Scientist: The target is a restriction endonuclease type IV Mrr domain-containing protein from Paenibacillus. What does its covered surface look like?

Colleague: It is mostly helical, with nonpolar side chains (phenylalanine, leucine, valine, tryptophan) lying among many acidic ones. Beside the helices is a smaller area of strand and loop, with alanine, valine, cysteine and threonine. A binder there needs both greasy and positively charged side chains.

Scientist: Here are the sequences, each numbered from its first residue.
Target: MKETLKIGLYHRYKKEQGEDKDEGSLEFEAFVAEMMEAVRGGRTYVTRASRNYGIDIEEHTDHGLYLGLAVCADDRNPVDYGPIAVVHSQMVKRGAVGGYVATTGEFTAGAYQYADELNIELYNGDRLVELWVGSEAAEEEERTEFSPAT
Starting binder: SRRIIRRALRRGIRFIKRLLKKSKNRRVRRLYRRIIRLLRSVIKMDSPEFESTAEAVHKKVLSIGFAASSVAKAGLPDGDEILAAKIERILDS

Predicted starting complex, target first:
């Protein structure tokens, strides 16, 4: 029996249901989740942050749970430690092995210092582009190694 | 490699097209078409500046995606005008 959750936790598989409630707001988070899934493997689920204690992305891997959060910001308003504290508190509560915060802008020096000891990766704009390109490379390697596409 | 970067740029086009399909505002739609044209032109580049140009355009796509998500979540009555202004600044930067 397939135990597919058809509500917010499996939103990437239920876009038609989520489109009525999550009109466009999750397209970017799903894009980031797809990149992470391609690079780390495992299975990712996009959730509404308001219904998941601030978490946008849950990533389940053979090495454990990762928790992710995407923050809209620009270069004039760098991300401080607040979103990182949200990820950290949920990692502790759920026993996650790691976490990340992604933004198209930048983080403050304080944010980098805060995250350094917490096993939380910070993806600024440059690193996010590197993740994006890397996800394409990882998908190509997977296809050419054991891919049924041949 | 440049082949992988071009694949990423093509995925960026598909992503913006999804945003375009959901948009009803003509100014926002025109700006989405503008970034799609930019992506297509960068895919065709064969110059030493390709990688840095692709990186800059990838950042613009991500910033546009973030802006669209942020405006949609805010639900403001003038959201489309706000989004169009944000996209214009991103494309002009």
């Amino acid at each position: 029996m397939k135990e597919t959750l058809k509500i917010g936790l499996y939103h990437r598989y239920k876009k038609e249901q989520g489109e009525d409630k999550d009109e466009g707001s999750l397209e970017f988070e799903a894009f980031v989740a797809e990149m992470m899934e391609a690079v780390r493997g495992g299975r990712t689920y996009v959730t509404r942050a308001s219904r998941n204690y601030g978490i946008d992305i849950e990533e389940h891997t053979d090495h454990g749970l990762y928790l992710g959060l995407a923050v809209c910001a620009d270069d004039r308003n760098p991300v401080d430690y607040g979103p990182i504290a949200v990820v950290h508190s949920q990692m502790v509560k759920r026993g996650a092995v790691g976490g990340y915060v992604a933004t198209t802008g930048e983080f403050t020096a304080g944010a980098y210092q805060y995250a350094d000891e917490l096993n939380i990766e910070l993806y600024n704009g440059d690193r996010l582009v590197e993740l994006w390109v890397g996800s394409e490379a990882a998908e190509e390697e997977e296809r050419t190694e054991f891919s049924p596409a041949t | 490699s440049r082949r992988i970067i071009r694949r990423a740029l093509r995925r960026g086009i598909r992503f913006i097209k999804r945003l375009l399909k959901k948009s009803k505002n003509r100014r926002v739609r025109r700006l989405y078409r503008r970034i799609i044209r930019l992506l297509r032109s960068v895919i065709k580049m064969d110059s030493p500046e390709f990688e840095s140009t692709a990186e800059a355009v990838h950042k613009k796509v991500l910033s546009i995606g973030f802006a669209a998500s942020s405006v949609a979540k805010a639900g403001l009555p003038d959201g489309d005008e706000i989004l169009a202004a944000k996209i214009e600044r991103i494309l002009d930067s």
How does the starting binder sit on that surface?

Colleague: Mainly through its helices 1 and 3. On helix 1, binder R3, R7, R11, R18 and K22 pair with target acids from E27 to E140, while binder I4, A8 and F15 make nonpolar contacts. On helix 3, binder L62 reaches target F28, F31, L128 and W132, and binder F66 covers target F28 and the strand and loop residues A70 to T104. One blemish is binder E55, close to target D126, which is also negative. Everything said here about binding comes from computed structures; none of it has been measured.

Scientist: Take E55V with S69R, both on helix 3. How does the variant compare with the starting binder, our first parent?

Colleague: It is inferior by the predicted score, so the parent stays. V55 removes the clash of like charges but only grazes target D126 and V129. S69 had a hydrogen bond to the backbone of target S25; R69 instead forms salt bridges with target E29 and D56. Binder K73 loses its own salt bridge with E29, perhaps because two positive side chains now compete for one acid. The swaps came together, so neither can be blamed alone.

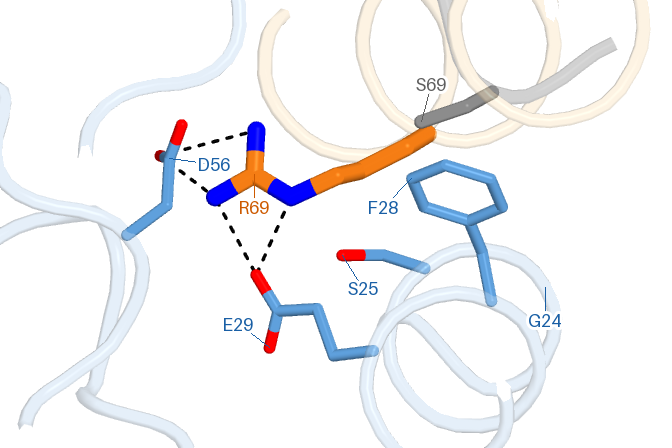
Close-up of S69R, with the old side chain gray, the new one orange and target residues including S25, E29 and D56 blue. Throughout, dashed lines are the polar contacts of just the one model drawn; the text follows the consensus of the predictions, so the two can differ.

Scientist: Next, A8D on helix 1 with R89K on helix 4. What happens?

Colleague: The pair is predicted to destabilize the complex severely, and the parent is kept. A8 rested against target W132 and V133, whereas R89 was merely near target R76, another positive charge. The variant's modelled placement is too uncertain to read new contacts from. A plausible reason is that D8 puts a negative charge against a nonpolar patch with acids nearby, though the pairing leaves that unproven.

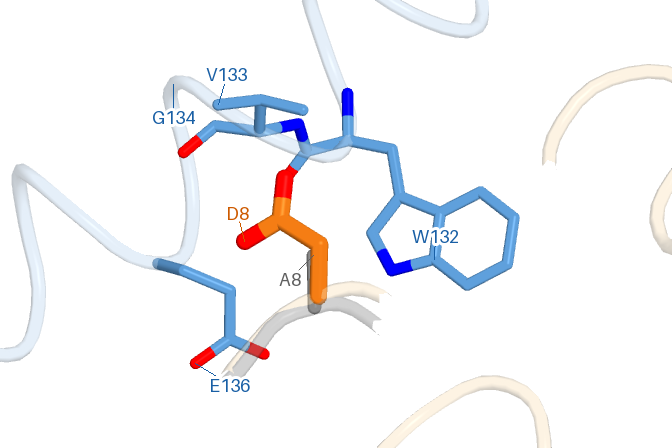
Close-up of A8D, laid onto the earlier design's pose, with target W132, V133 and E136 among the residues drawn.

Scientist: And R11N on helix 1 with F66H on helix 3?

Colleague: Binding is predicted to diminish greatly, so the parent is unchanged. R11 held salt bridges with target E34, E136 and E139 and lay along F31. F66 filled the area around target F28, V71 and T104. Again the model gives no trustworthy placement for the variant. N11 gives up a positive charge facing acids, and H66 is more polar than F; either could matter, and this variant can't say which.

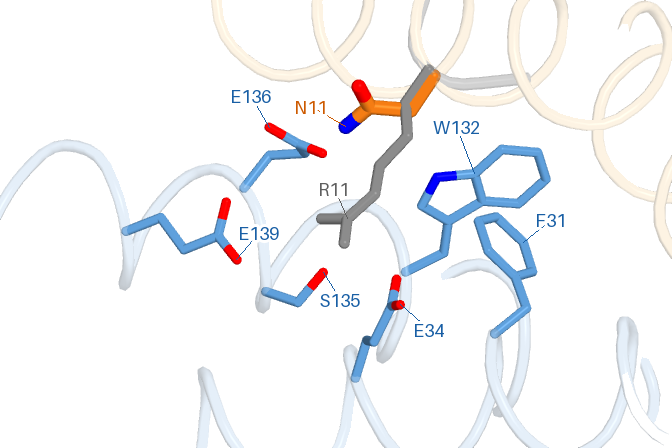
Close-up of R11N, laid onto the earlier design's pose, with target F31, E34, E136 and E139 among the residues drawn.

Scientist: Now E55Y and H58M, one helical turn apart on helix 3?

Colleague: A large predicted gain, and both swaps are carried into a new parent. In place of a negative charge near target D126, Y55 lies against target V129 and V133. M58 keeps H58's contacts with V129 and W132 and adds V133. Binder K59 also gains contact with V129, while A8 loses V133. The likely reason is that less polar side chains suit this nonpolar patch, but the split of credit is unknown.

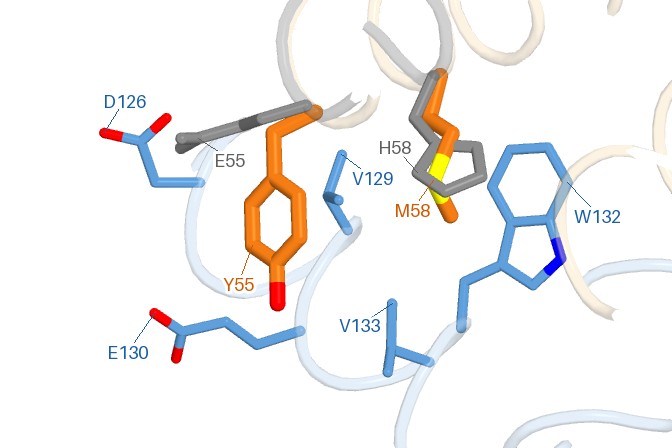
Close-up of H58M and E55Y, with target D126, V129, W132 and V133 among the residues drawn.

Scientist: On that parent, L20E on helix 1 and F66Q on helix 3?

Colleague: The variant is predicted to be beneficial, by a plain margin, and becomes the parent with both swaps. Residue 20 has no lasting contact with the target before or after, so the contacts don't explain any part it plays. Q66 keeps target F28 and C72, gives up A70, and hydrogen bonds to T104 and to the backbone of V71 and T104. Being polar, Q can make bonds that F cannot, which may help; the pairing leaves it open.

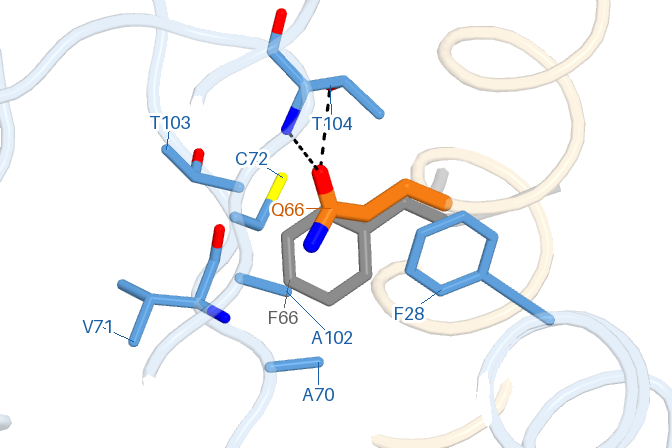
Close-up of F66Q, with target F28, V71, C72 and T104 among the residues drawn.

Scientist: What about Y55L on helix 3 with D78N in a loop?

Colleague: Predicted to be neutral, so the parent stays. L55 keeps target V129 but loses V133, and binder A8 picks up a contact with E136. Residue 78 doesn't hold on to the target in either form. Both Y and L offer V129 a largely nonpolar surface, which may be why little changes.

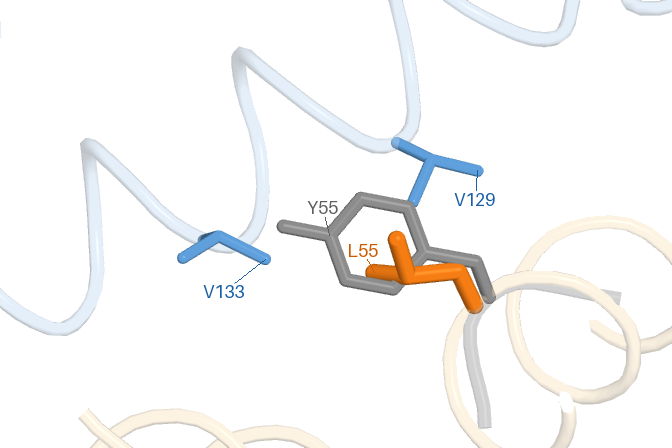
Close-up of Y55L, with target V129 and V133 drawn.

Scientist: I5M on helix 1 with M58D on helix 3?

Colleague: This one is predicted to be strongly deleterious; the parent holds. I5 only brushed target V133, but M58 sat against V129, W132 and V133. The variant has no reliable modelled placement, so its contacts can't be compared. An acidic D is a poor match for those nonpolar neighbors, which makes M58D the likelier culprit, though not a proven one.

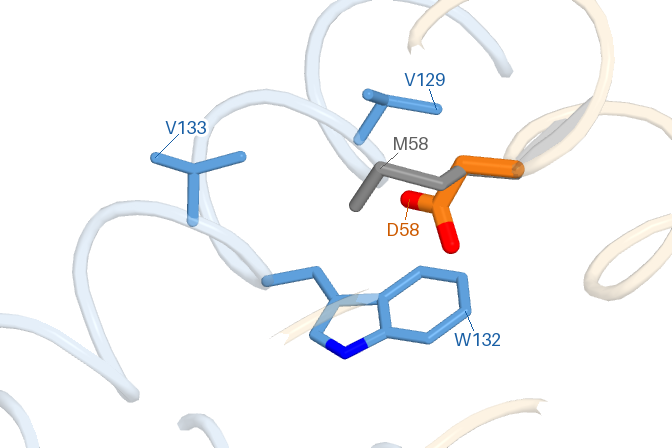
Close-up of M58D, laid onto the earlier design's pose, with target V129, W132 and V133 drawn.

Scientist: K59R and S63K, both on helix 3?

Colleague: No real change is predicted, and the parent remains. R59 keeps the salt bridge with target D126 and the contact with V129, losing only G125. K63 gains a hydrogen bond to the backbone of T104, where S63 had little. K and R carry the same charge, so a tie at residue 59 is unsurprising; the new bond at 63 brings no visible benefit.

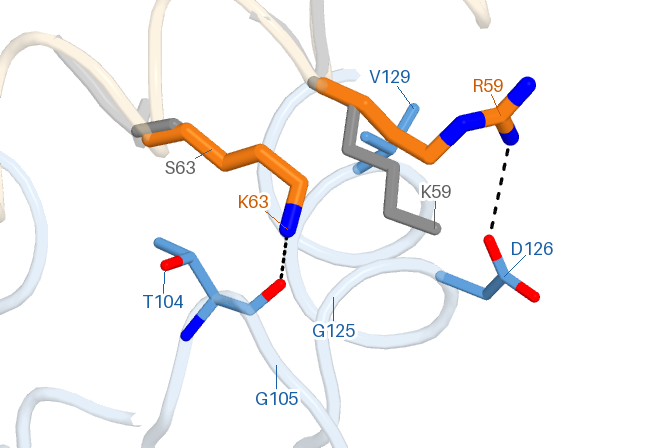
Close-up of K59R and S63K, with target T104, D126 and V129 among the residues drawn.

Scientist: A8T on helix 1 with Q66M on helix 3?

Colleague: The score is level with the parent's, so nothing is carried forward. T8 keeps target W132 and adds V133 and E136. M66 loses Q66's hydrogen bonds but touches V71 and T103 as well as F28, C72 and T104. Nonpolar contact may make up for the lost bonds, unless T8 is covering a cost.

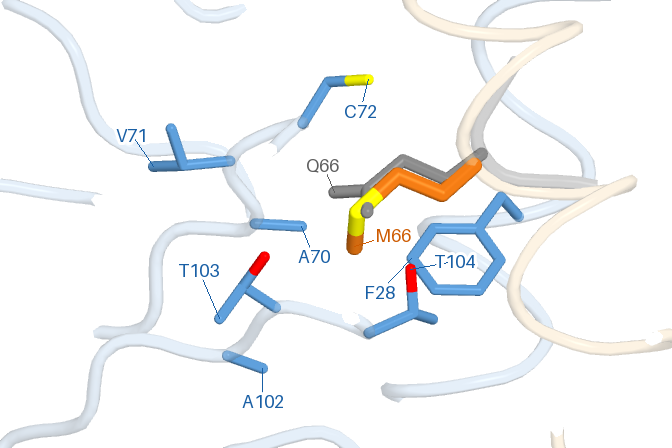
Close-up of Q66M, with target F28, V71, C72, T103 and T104 among the residues drawn.

Scientist: And L62Y with Q66W, neighbors on helix 3?

Colleague: A predicted loss, so the parent stands. Y62 keeps L62's contacts except F31, adds target M35 and T104, and hydrogen bonds to the backbone of L128. W66 loses Q66's hydrogen bonds while gaining A70 and V71. So the variant scores lower despite many new contacts. W66 may simply be too bulky here, but Y62 could share the blame.

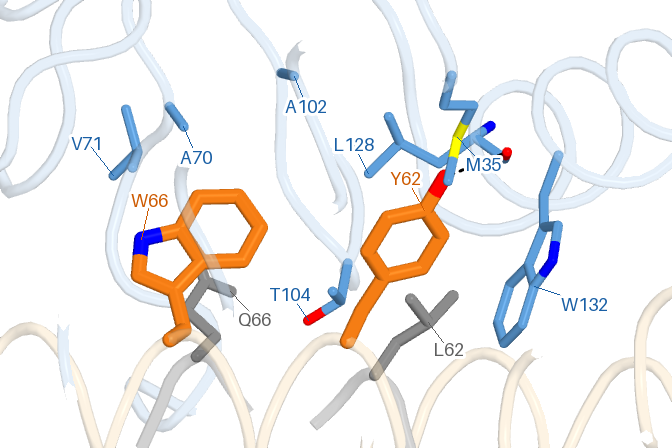
Close-up of Q66W and L62Y, with target M35, A70, V71, T104 and L128 among the residues drawn.

Scientist: F15R on helix 1 with S70W on helix 3?

Colleague: About equal to the parent by the predicted score, and not adopted. F15 lay against target E27, F28 and F31. R15 keeps F31 and forms salt bridges with E27 and E34. Meanwhile binder R11 loses its salt bridge with E34 and K22 loses the one with E27. R15 may just be taking over acids that were already paired. W70 touches C72, as S70 did.

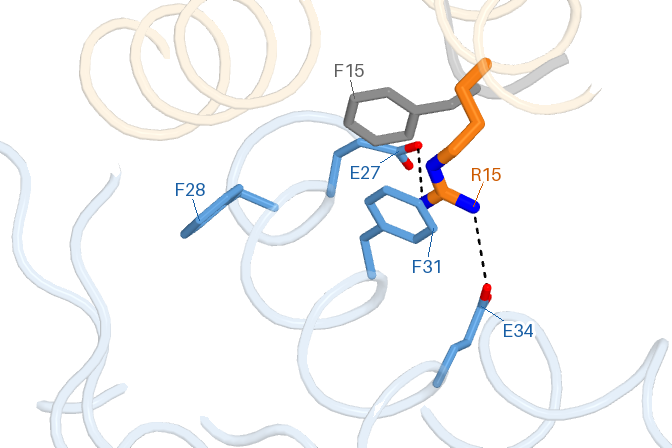
Close-up of F15R, with target E27, F28, F31 and E34 drawn.

Scientist: I4L on helix 1 with Q66W on helix 3?

Colleague: The variant is predicted to diminish binding, and the parent is retained. L4 keeps target E136 and A137 but loses E140. W66 again trades its hydrogen bonds for contact with A70 and V71, and T104 is lost too. W66 has now appeared in two losing pairs, which fits the idea that its bulk is unwelcome, without isolating it.

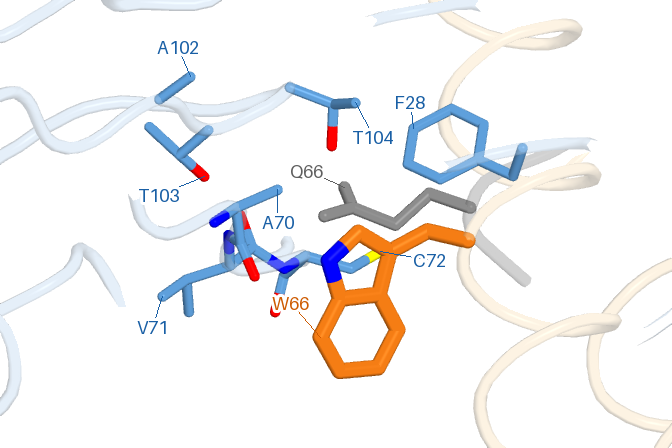
Close-up of Q66W, with target F28, A70, V71, C72 and T104 among the residues drawn.

Scientist: R3I on helix 1 with K73V on helix 3?

Colleague: Neutral in the predictions; the parent is unchanged. R3 gives up its salt bridge with target E140, and I3 finds no stable partner. K73 had salt bridges with E29 and D56, while V73 only skims S25. Binder R7 also loses its pairing with E136. The contacts alone would suggest a loss, so they don't explain the tie. Perhaps these charge pairs contribute little.

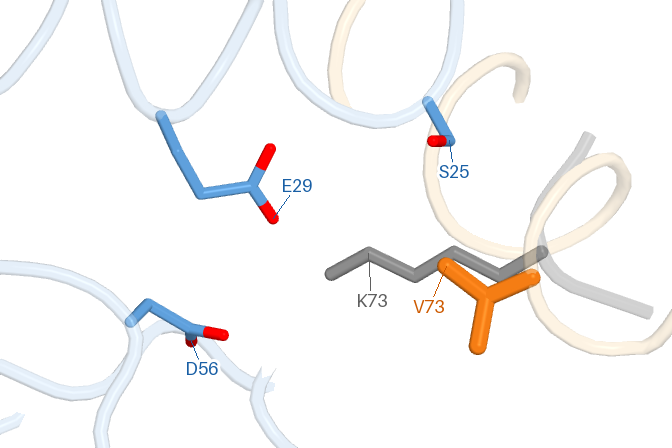
Close-up of K73V, with target S25, E29 and D56 drawn.

Scientist: R11N on helix 1 again, this time with K73R on helix 3?

Colleague: It comes out even with the parent, which stays. N11 loses target F31 and the salt bridges with E34 and E136, keeping a hydrogen bond to E136. R73 preserves K73's salt bridges, as its equal charge would suggest. So R11N is tolerated in this parent. That shifts suspicion for the earlier collapse toward F66H, although the backgrounds differ.

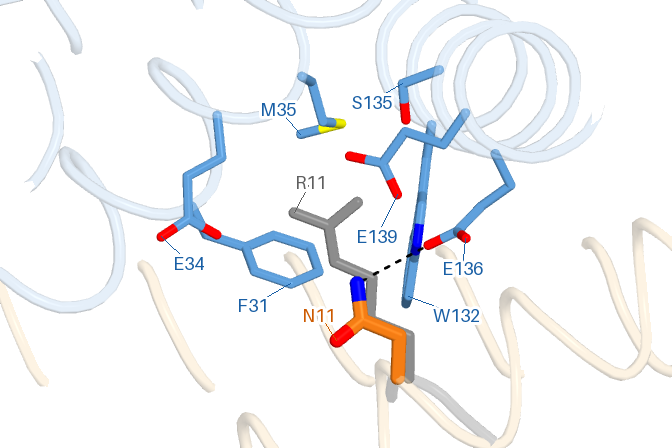
Close-up of R11N, with target F31, E34, E136 and E139 among the residues drawn.

Scientist: M58L with Q66M, both on helix 3?

Colleague: There is no meaningful predicted difference, so the parent keeps its place. L58 retains target V129 and W132 but not V133. M66 again exchanges hydrogen bonds for contacts with V71 and T103. Both swaps keep nonpolar surface against the target, a likely reason for the tie.

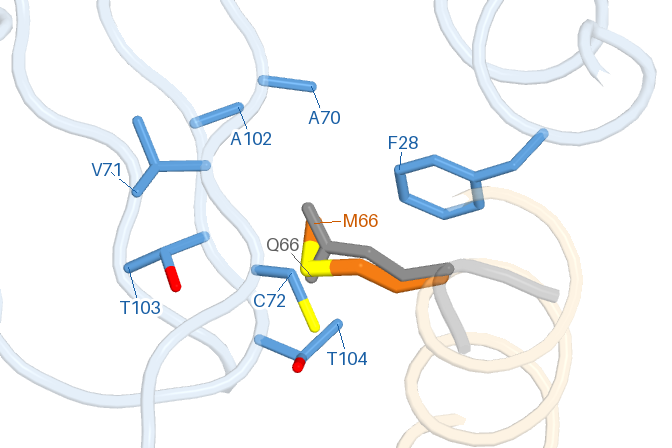
Close-up of Q66M, with target F28, V71, C72, T103 and T104 among the residues drawn.

Scientist: I4E on helix 1 with Q66M on helix 3?

Colleague: Inferior by the predicted score, and the parent survives. I4 touched target E136, A137 and E140; E4 keeps only A137 and brings a negative charge near E140. Repulsion there is a reasonable explanation, since Q66M was neutral in its other pairings. Still, I4E was never tried alone.

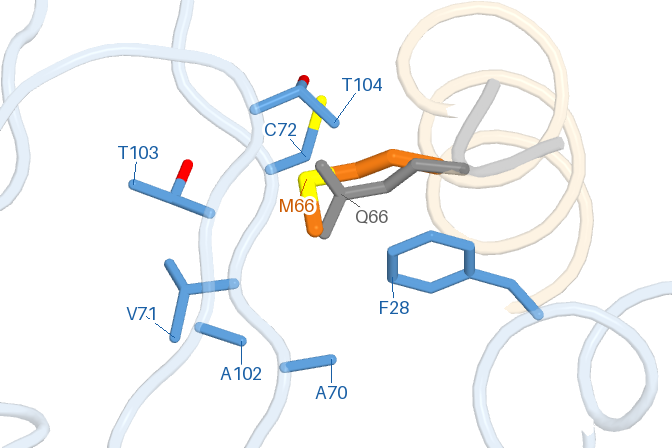
Close-up of Q66M, with target F28, V71, C72, T103 and T104 among the residues drawn.

Scientist: Which design stands at the end?

Colleague: The parent carrying E55Y, H58M, L20E and F66Q, predicted to be far better than the starting binder.
Final binder: SRRIIRRALRRGIRFIKRLEKKSKNRRVRRLYRRIIRLLRSVIKMDSPEFESTAYAVMKKVLSIGQAASSVAKAGLPDGDEILAAKIERILDS

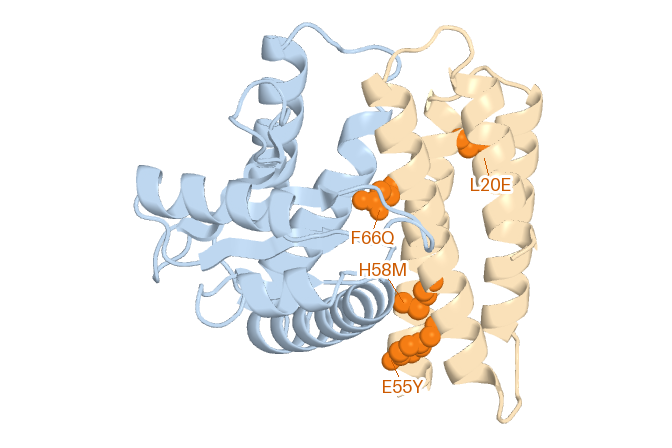
The whole final complex, with the target pale blue, the binder pale orange and the side chains that differ from the start shown as orange spheres.

Scientist: So what does this target want from a binder?

Colleague: The predictions favor a nonpolar center on helix 3. Binder residues 55 and 58 face target V129, W132 and V133: Y or L serves at 55, M or L at 58, and acids are best avoided at both. L62 bridges this patch to target F28 and F31, and its one replacement, Y, came in a losing pair.

Beside target F28, V71, C72 and T104, residue 66 does well as Q or M. The aromatic side chains F, H and W all belong to lower-ranked designs, though always alongside another difference.

On helix 1, keep residue 4 nonpolar and residue 8 small and uncharged; an acid at either came with a loss. Positive charge suits the acidic rim, as with binder R7, R18 and K22 near target E136 and E27, and K or R at 59 beside D126. But single salt bridges look replaceable: changes at binder R3, R11 and K73 were tolerated in the later parent. The predictions therefore favor settling the nonpolar contacts first, keeping negative charge away from the target's acids, and not expecting every added contact to help.